Side-chain swaps in a nanobody against a fungal A/B barrel protein

The target was a stress-response A/B barrel domain-containing protein from the leotiomyceta group of fungi. Its binding site was mostly helical, formed by two stretches far apart in sequence and an adjoining loop. All structures and effects on binding described here were inferred by computation, and none was observed in an experiment.

Target sequence: MTIIHIVLFEFKPTTELELIQEVCKNMLALRHNCVHPRTNRPYIIESSGGRDNSPEGHQGGFSHGFVSHFANEQDRRYYIEEDPAHQAFVKSLDGIIQNVRVVDYEPGKY

Starting nanobody sequence: EVQLVESGGGLVQPGGSLTLSCAASGSVDSSNSFAWYRQAPGKKRELVAGIFNGRFIAYMDSVKGRFTISRDNAKNSVYLQMNSLRAEDTAVYYCAAWDFSKPYKFYWGQGTLVTVSS

A model of the two together, with the target as the first chain:
Amino acid sequence: MTIIHIVLFEFKPTTELELIQEVCKNMLALRHNCVHPRTNRPYIIESSGGRDNSPEGHQGGFSHGFVSHFANEQDRRYYIEEDPAHQAFVKSLDGIIQNVRVVDYEPGKY
Amino acid sequence: EVQLVESGGGLVQPGGSLTLSCAASGSVDSSNSFAWYRQAPGKKRELVAGIFNGRFIAYMDSVKGRFTISRDNAKNSVYLQMNSLRAEDTAVYYCAAWDFSKPYKFYWGQGTLVTVSS
Repeated sequence: MTIIHIVLFEFKPTTELELIQEVCKNMLALRHNCVHPRTNRPYIIESSGGRDNSPEGHQGGFSHGFVSHFANEQDRRYYIEEDPAHQAFVKSLDGIIQNVRVVDYEPGKY
Repeated sequence: EVQLVESGGGLVQPGGSLTLSCAASGSVDSSNSFAWYRQAPGKKRELVAGIFNGRFIAYMDSVKGRFTISRDNAKNSVYLQMNSLRAEDTAVYYCAAWDFSKPYKFYWGQGTLVTVSS
């Protein structure tokens, strides 16, 4: 039961480009930094992300988007509640991120 | 490979101070991130303070103003100065290090116990 995890970031207006790019790199690095304690292996199946380039104007202030895949709810729960690499990444955003949106879904469930 | 050894834990009265040390050995450079985590009995492990990518420092809200994380690159060591200690600071404190450029590079120390007893 694959879970799709979507995260949108809005950075504070004063955030320098180099810092934005570093945040993006750190977010994508979670794929190899987040390992499950029982298997000692990465559990994020896929990840991608980038700067918004949509021409439609419906971004709502969000400039960057990221998609991550989990195999099951147990892996997502560990990611959210326990994973130290994820904890460190989230804490590193203090003072940088103005707003965040998160939407999760299971493909085909409406 | 990075090895981390914590020291400096012990028994202290409320309001007291301790300095925790984390000695890093192996392939450590200035771009590595370091953090202190703690885990009290029956609680989840929580991040206390971190130095991220060699330049960003952040603290959990309950320790701001009381704890200070620092790094001595010459000694490959990371410190946690803990002042104004409270009973709720009682936990095993762990040092961690990681490098985003290398797979499976999130390293842990063995932990050092801090007990704050009234």

Residues are numbered sequentially along each chain, without an antibody numbering scheme. In the starting model, the binder's framework met target E81, E82, P84, A88 and K91. Its second binding loop, CDR2, reached from target L19 and E22 across to A88, K91 and S92, while its third, CDR3, lay against target N26, P84, A85 and A88. Each design was made from the working design, meaning the best one so far, and compared with it.

Design 1. With Y59W and Y104F adopted, the target was predicted to be held far more weakly. Binder Y59 in CDR2 had hydrogen-bonded through its backbone to target K91, while binder Y104 in CDR3 had only grazed target H32. The variant could not be placed reliably on the target, so its contacts offered no explanation, and the loss could not be divided between the swaps. Neither was kept.

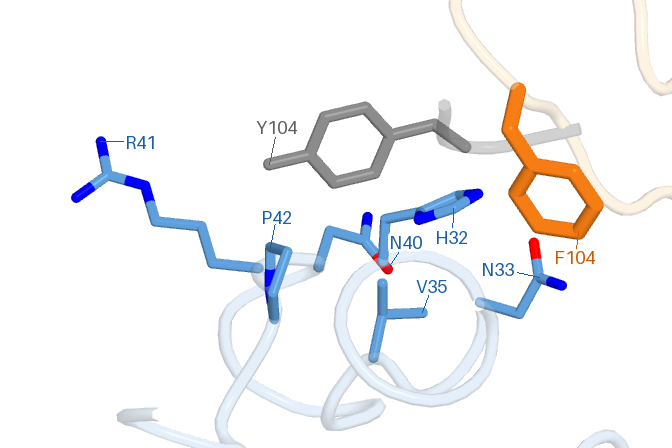
The Y104F swap, with the variant laid onto the earlier pose, showing the old side chain in gray, the new one in orange and target H32, N33, V35, N40, R41 and P42 in blue. Throughout, dashed lines are the polar contacts of just the one model drawn; only those that persist from model to model count as bonds in the text.

Design 2. Taken on its own, F106I appeared to disfavor binding in the model. Binder F106 in CDR3 had rested on target P84 and A85, and the variant gave no dependable pose. A flat ring can cover proline and alanine broadly, which the shorter, branched isoleucine may have been unable to do. F106 stayed.

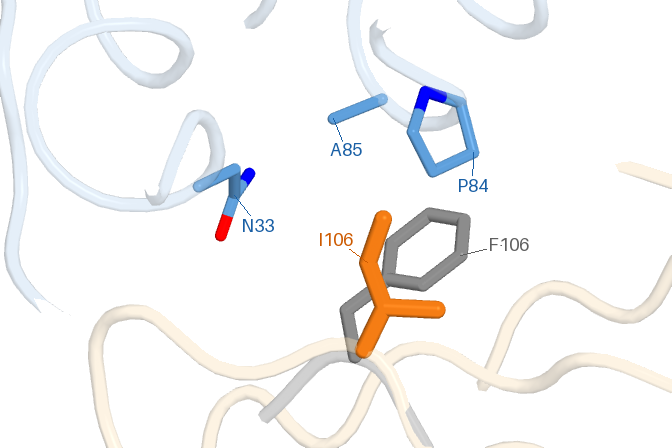
The F106I swap, with the variant laid onto the earlier pose, beside target N33, P84 and A85.

Design 3. Computationally, the binder carrying F52Q bound less favorably than the working design. Binder F52 in CDR2 had covered target A88, K91 and S92, neighbors on one face of a helix. With glutamine, the binding arrangement became uncertain. A flexible polar amide was plausibly a poor substitute for a ring lying against an alanine methyl group and the hydrocarbon stem of a lysine, and the swap was dropped.

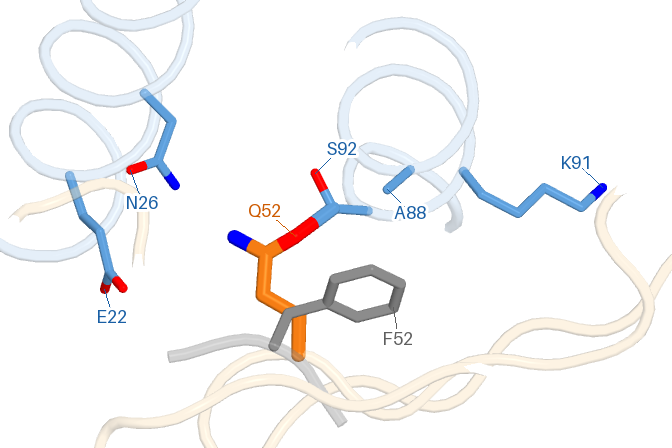
The F52Q swap with target E22, N26, A88, K91 and S92.

Design 4. Versus the working design, Y104F was predicted to bind worse. The swap removed just the hydroxyl from a binder residue that had scarcely reached target H32, yet no trustworthy pose emerged. So slight a contact did not explain the loss. The drop was smaller than in design 1, hinting that Y59W had added a cost there. The starting sequence remained the working design.

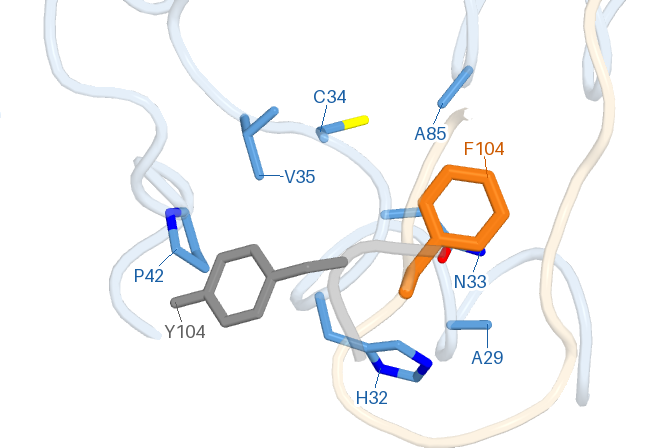
The Y104F swap, with the variant laid onto the earlier pose, among target A29, H32, N33, C34, V35, P42 and A85.

Design 5. With R55K and K102I in place, the target was expected to be held about as tightly as before. Binder R55 in CDR2 had formed a salt bridge with target E22, whereas K55 found no lasting partner. Binder position 102 in CDR3 brushed target N33 with either side chain, and binder F56 gained contact with target D94. The salt bridge may have been worth little, as exposed ones often are, or its loss may have been offset. Neither swap was carried forward.

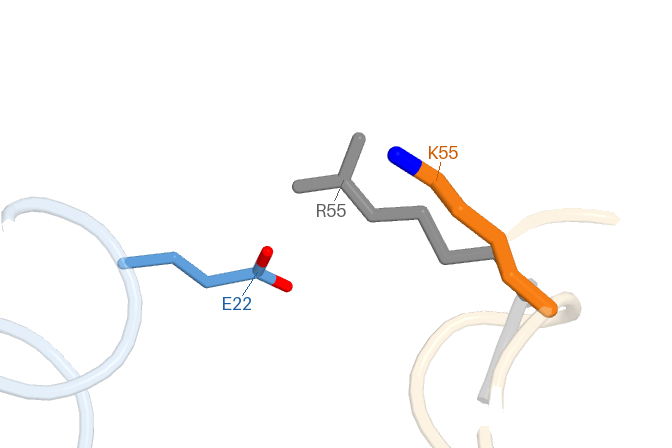
The R55K swap with target E22.

Design 6. By itself, W98F appeared to favor binding in the prediction. Both rings at this CDR3 position lay against target A88, so the differences were elsewhere. Binder R45 in the framework gained packing against target P84, and binder F100 gained contact with target A88 and a backbone hydrogen bond to target N33. The smaller ring probably let its neighbors settle closer. This became the working design.

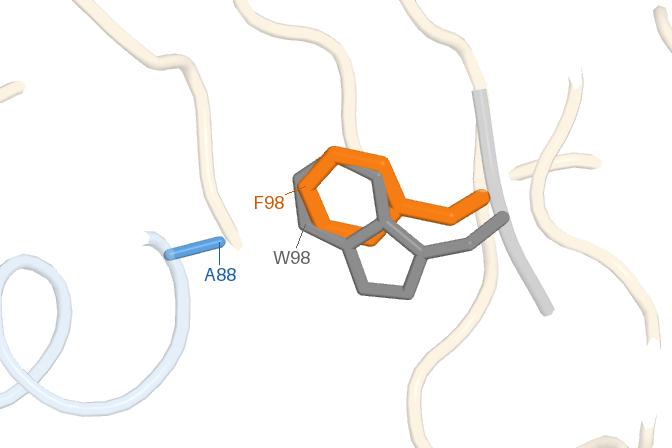
The W98F swap with target A88.

Design 7. In the computation, the binder carrying F56P compared very unfavorably with the working design. Binder F56 in CDR2 had leaned on target L19, and the variant had no well-defined placement. Proline removes the backbone NH and restricts the chain's angles, so it may have distorted the loop as well as giving up a nonpolar contact. It was discarded.

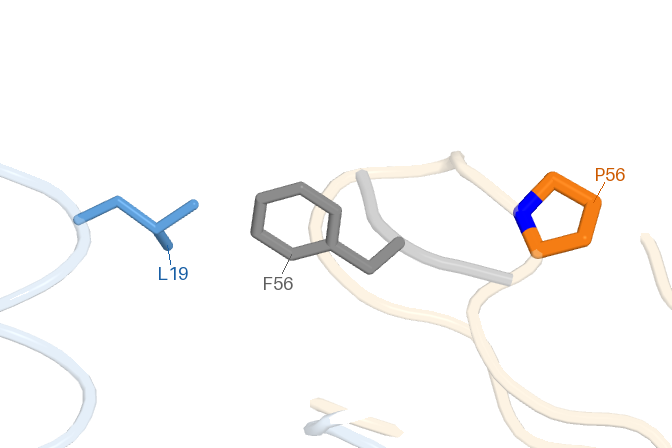
The F56P swap, with the variant laid onto the earlier pose, near target L19.

Design 8. Against the working design, F56H with Y104L was modelled as binding better. Binder position 56 left target L19, and the histidine instead lay against target S92 and hydrogen-bonded to the backbone of target S92 and D94. Its ring nitrogens offered polar partners at the end of the helix, which phenylalanine could not. Binder Y104 had by now been resting on target P42, while L104 only skimmed target N33 and N40. The new bonds were a plausible source of the gain, but neither swap was tested alone. Both entered the working design.

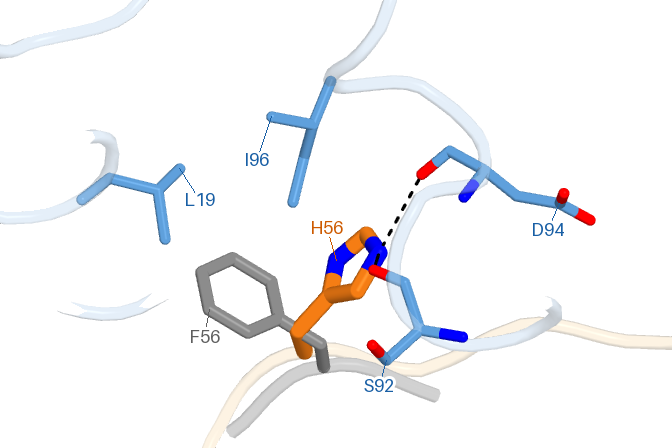
The F56H swap with target L19, S92, D94 and I96.

Design 9. On adopting Y59R, the binder was predicted to hold the target far more weakly. The backbone hydrogen bond from binder position 59 to target K91 survived, and binder K44 even gained contact with target E82, so the contacts did not account for the result. A positive charge near that lysine, or lost support for the loop, might have been responsible. Y59 was retained.

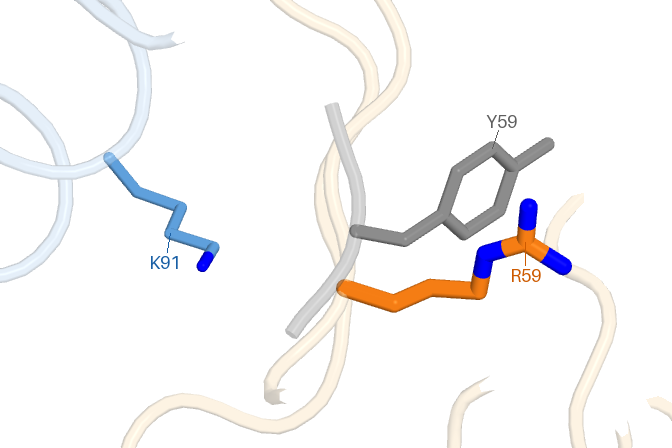
The Y59R swap with target K91.

Design 10. Taken alone, F100T appeared to weaken the computed binding. Binder F100 in CDR3 had nestled among target N26, A88, F89 and S92, bridging both helical stretches. Threonine preserved the backbone hydrogen bond to target N33 but lost all that packing, presumably being too short and polar for the space. A new backbone bond from binder L104 to target N33 did not make up the difference, and the swap was set aside.

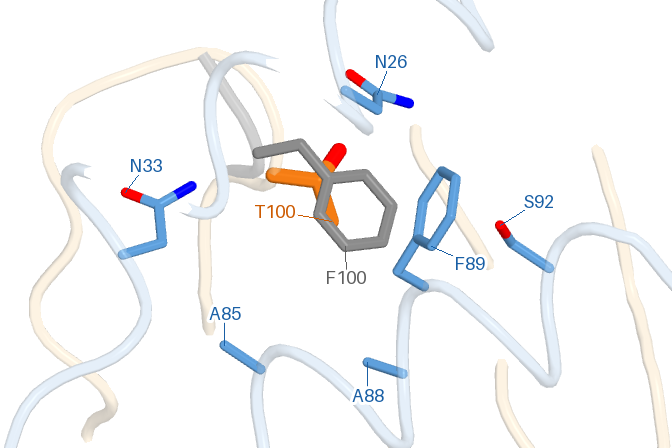
The F100T swap with target N26, N33, A85, A88, F89 and S92.

Design 11. Computationally, the binder carrying F52M and F106Y bound much less favorably than the working design. Binder F52 had covered target A88, K91 and S92, and binder F106 had covered target P84 and A85. No reliable complex was obtained after the swaps. Methionine lacks a flat face and tyrosine adds a hydroxyl that is costly to bury unpaired, so either could have disturbed the fit. Both phenylalanines stayed.

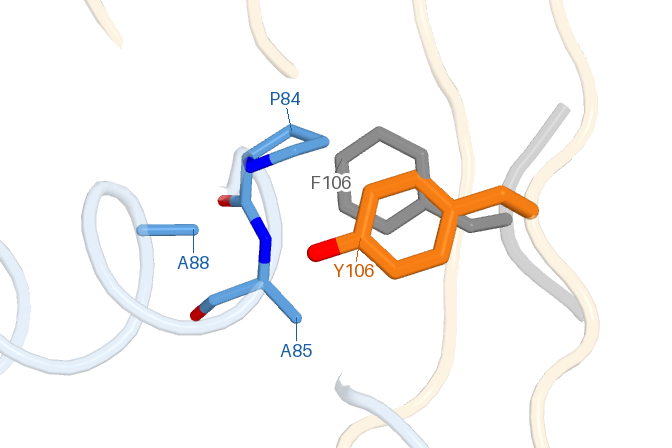
The F106Y swap with target P84, A85 and A88.

Design 12. Relative to the working design, A58V with D99I was predicted to bind far worse. Binder A58 in CDR2 had fitted against target K91 and D94, but valine kept only the K91 contact. Binder position 99 in CDR3 stayed at the fringe of target N33. Both new residues branch close to the backbone, which might have crowded the interface or strained a loop, though their effects were not separated. Neither was kept.

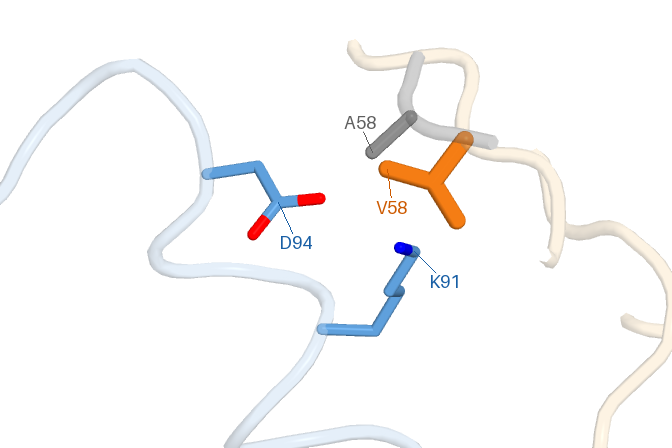
The A58V swap with target K91 and D94.

Design 13. With D99N and K102E adopted, the modelled hold on the target was about equally tight. Both binder positions made only glancing contact with target N33 before and after, and binder K44 picked up contact with target E82. Removing one charge and reversing another to so little effect suggested that neither mattered much, unless the changes cancelled. The working design was unchanged.

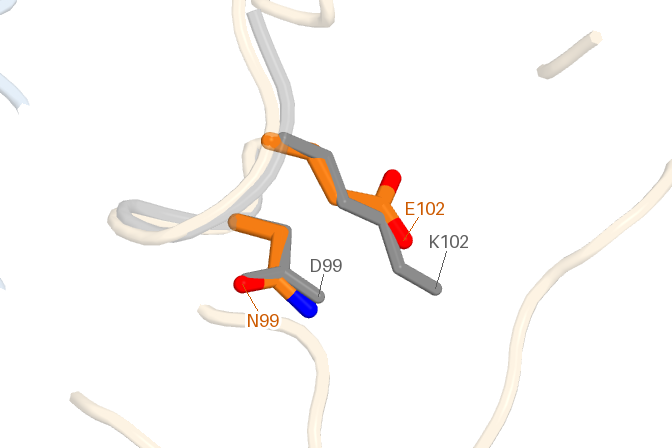
The K102E and D99N swaps, with no target residue near enough to be drawn.

Design 14. On its own, F100L appeared to favor binding in the model. Binder L100 gave up target S92 but kept the packing against target N26, A88 and F89, along with the backbone bond to target N33. Next door, binder S101 gained contact with target K25 and a backbone hydrogen bond to target N26, while binder K44 gained contact with target E82. Leucine seemed large enough to fill the space that threonine had left empty, yet compact enough to let the loop approach. It joined the working design.

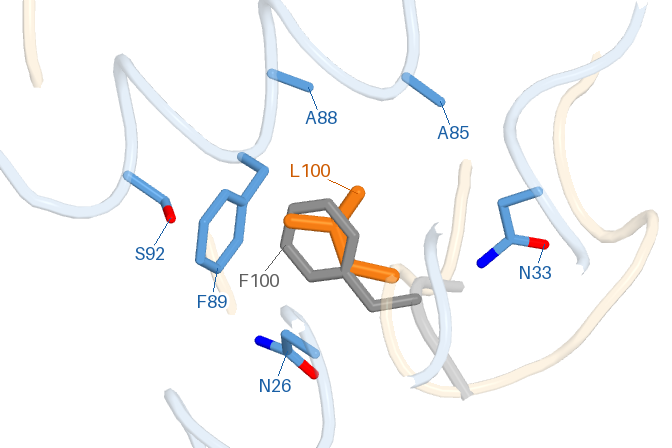
The F100L swap with target N26, N33, A85, A88, F89 and S92.

Design 15. In the computation, the binder carrying D99Y and L104G bound more favorably than the working design. Binder D99 had hardly met target N33, whereas Y99 hydrogen-bonded to it through the backbone, and binder G104 preserved the backbone bond that L104 had been making to the same residue. Binder L100 lost its own bond to target N33 and its contact with target A88. Binder S101 now bonded to target N26 through its side chain in place of its backbone. Glycine's flexibility may have allowed this rearrangement, but the credit belonged to the pair, and both were carried forward.

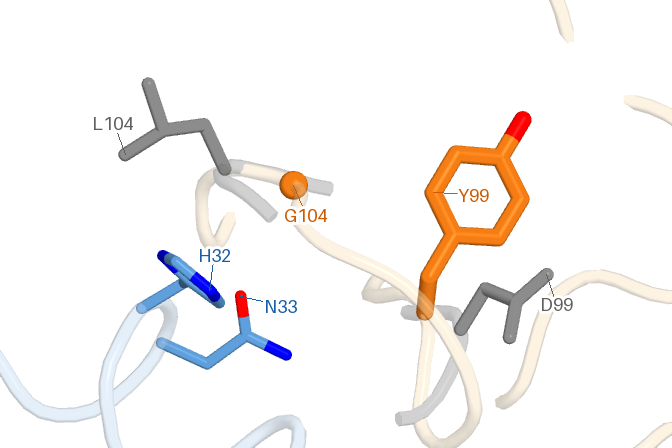
The L104G and D99Y swaps with target H32 and N33.

Design 16. Versus the working design, L100K with G104L was expected to bind far worse. Binder L100 had lain against target N26 and F89, but lysine made no stable contact. Binder L104 pressed on target N33 where glycine had hydrogen-bonded to it. The bonds from binder Y99 and K102 to target N33 and from binder S101 to target N26 also disappeared, although binder N53 gained packing against target E22. A charge at a largely nonpolar spot, together with added bulk in the loop, probably unseated CDR3. The pair was rejected.

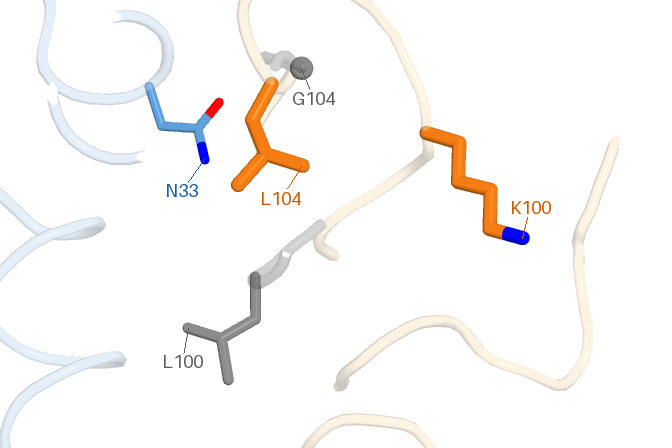
The L100K and G104L swaps, with the old binder laid onto the new pose, beside target N33.

Design 17. With P103H and G104Q introduced, the target was predicted to be held more weakly. Binder H103 rested on target H32 as proline had, but binder Q104 lost glycine's backbone bond to target N33. The bonds from binder Y99 to target N33 and from binder S101 to target N26 went too. Binder L100 traded target F89 for A88 and regained its bond to target N33. Proline followed by glycine often favors a tight turn, so replacing both may have reshaped the loop. Neither swap was retained.

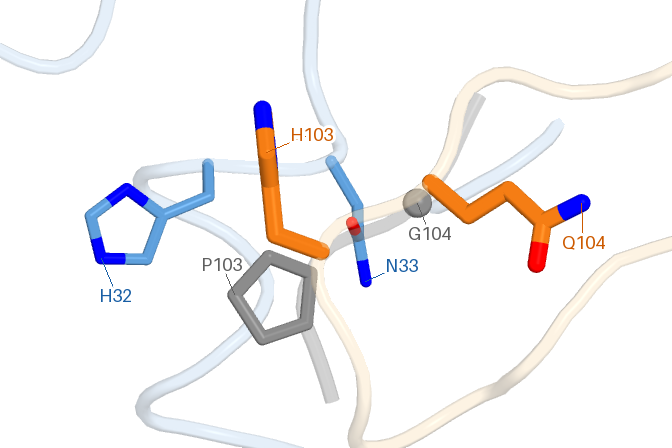
The P103H and G104Q swaps with target H32 and N33.

Design 18. Taken by itself, L100F appeared to disfavor binding in the prediction. The restored binder ring kept contact with target N26 and F89, added target A88 and S92, and came with a backbone bond to target N33. However, binder Y99 and K102 lost their backbone bonds to target N33, and binder S101 lost its bond to target N26. In keeping with design 14, fuller packing at one position seemed to come at its neighbors' expense. Leucine stayed.

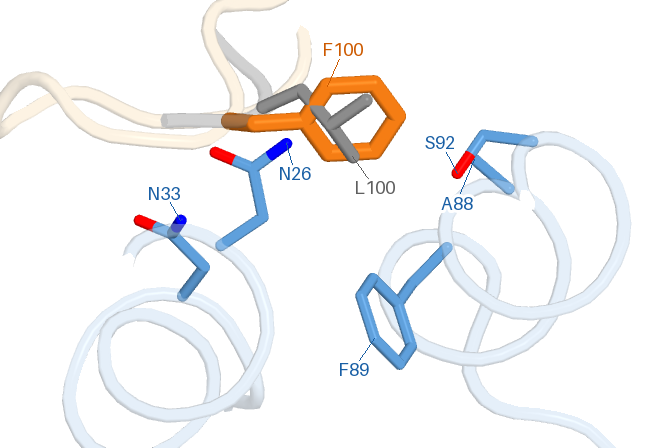
The L100F swap with target N26, N33, A88, F89 and S92.

The best of the series was design 15, which differed from the start by F56H, W98F, D99Y, F100L and Y104G. It was predicted to bind far better than the starting nanobody, and its interface was modelled with confidence.

Final nanobody sequence: EVQLVESGGGLVQPGGSLTLSCAASGSVDSSNSFAWYRQAPGKKRELVAGIFNGRHIAYMDSVKGRFTISRDNAKNSVYLQMNSLRAEDTAVYYCAAFYLSKPGKFYWGQGTLVTVSS

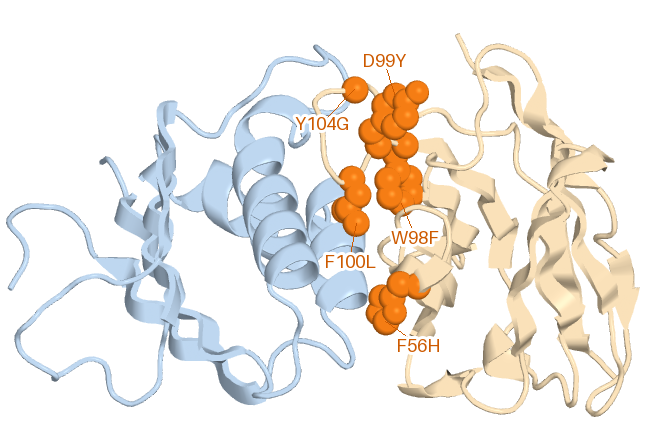
The whole final complex, with the target in pale blue, the binder in pale orange and the side chains that differ from the start as orange spheres.

For this target, the predictions favored nonpolar cover along the helix face from P84 to S92. Binder F52, F98 and F106 supplied it, alongside framework Y37, R45, L47 and W108, which were never varied. Also unvaried were the salt bridge from binder K44 to target E81 and the hydrogen bond from binder N53 to target E22. Near the helix end, the favored binder had a histidine at 56 bonding to the target's backbone, a small alanine at 58 and tyrosine at 59.

In CDR3, the predictions favored a medium-sized nonpolar side chain at binder position 100, with leucine ahead of phenylalanine and phenylalanine ahead of threonine. They also favored a loop that presented its backbone to target N33 and binder S101 to target N26, as the one containing Y99, P103 and G104 did. The side chains at binder positions 55 and 102 seemed to matter little. The choices to avoid in the binder were glutamine at 52, proline at 56, arginine at 59, isoleucine at 106 and excess bulk at 98 or 100. On the less direct evidence of paired swaps, so were valine at 58, lysine at 100 and larger residues in place of G104.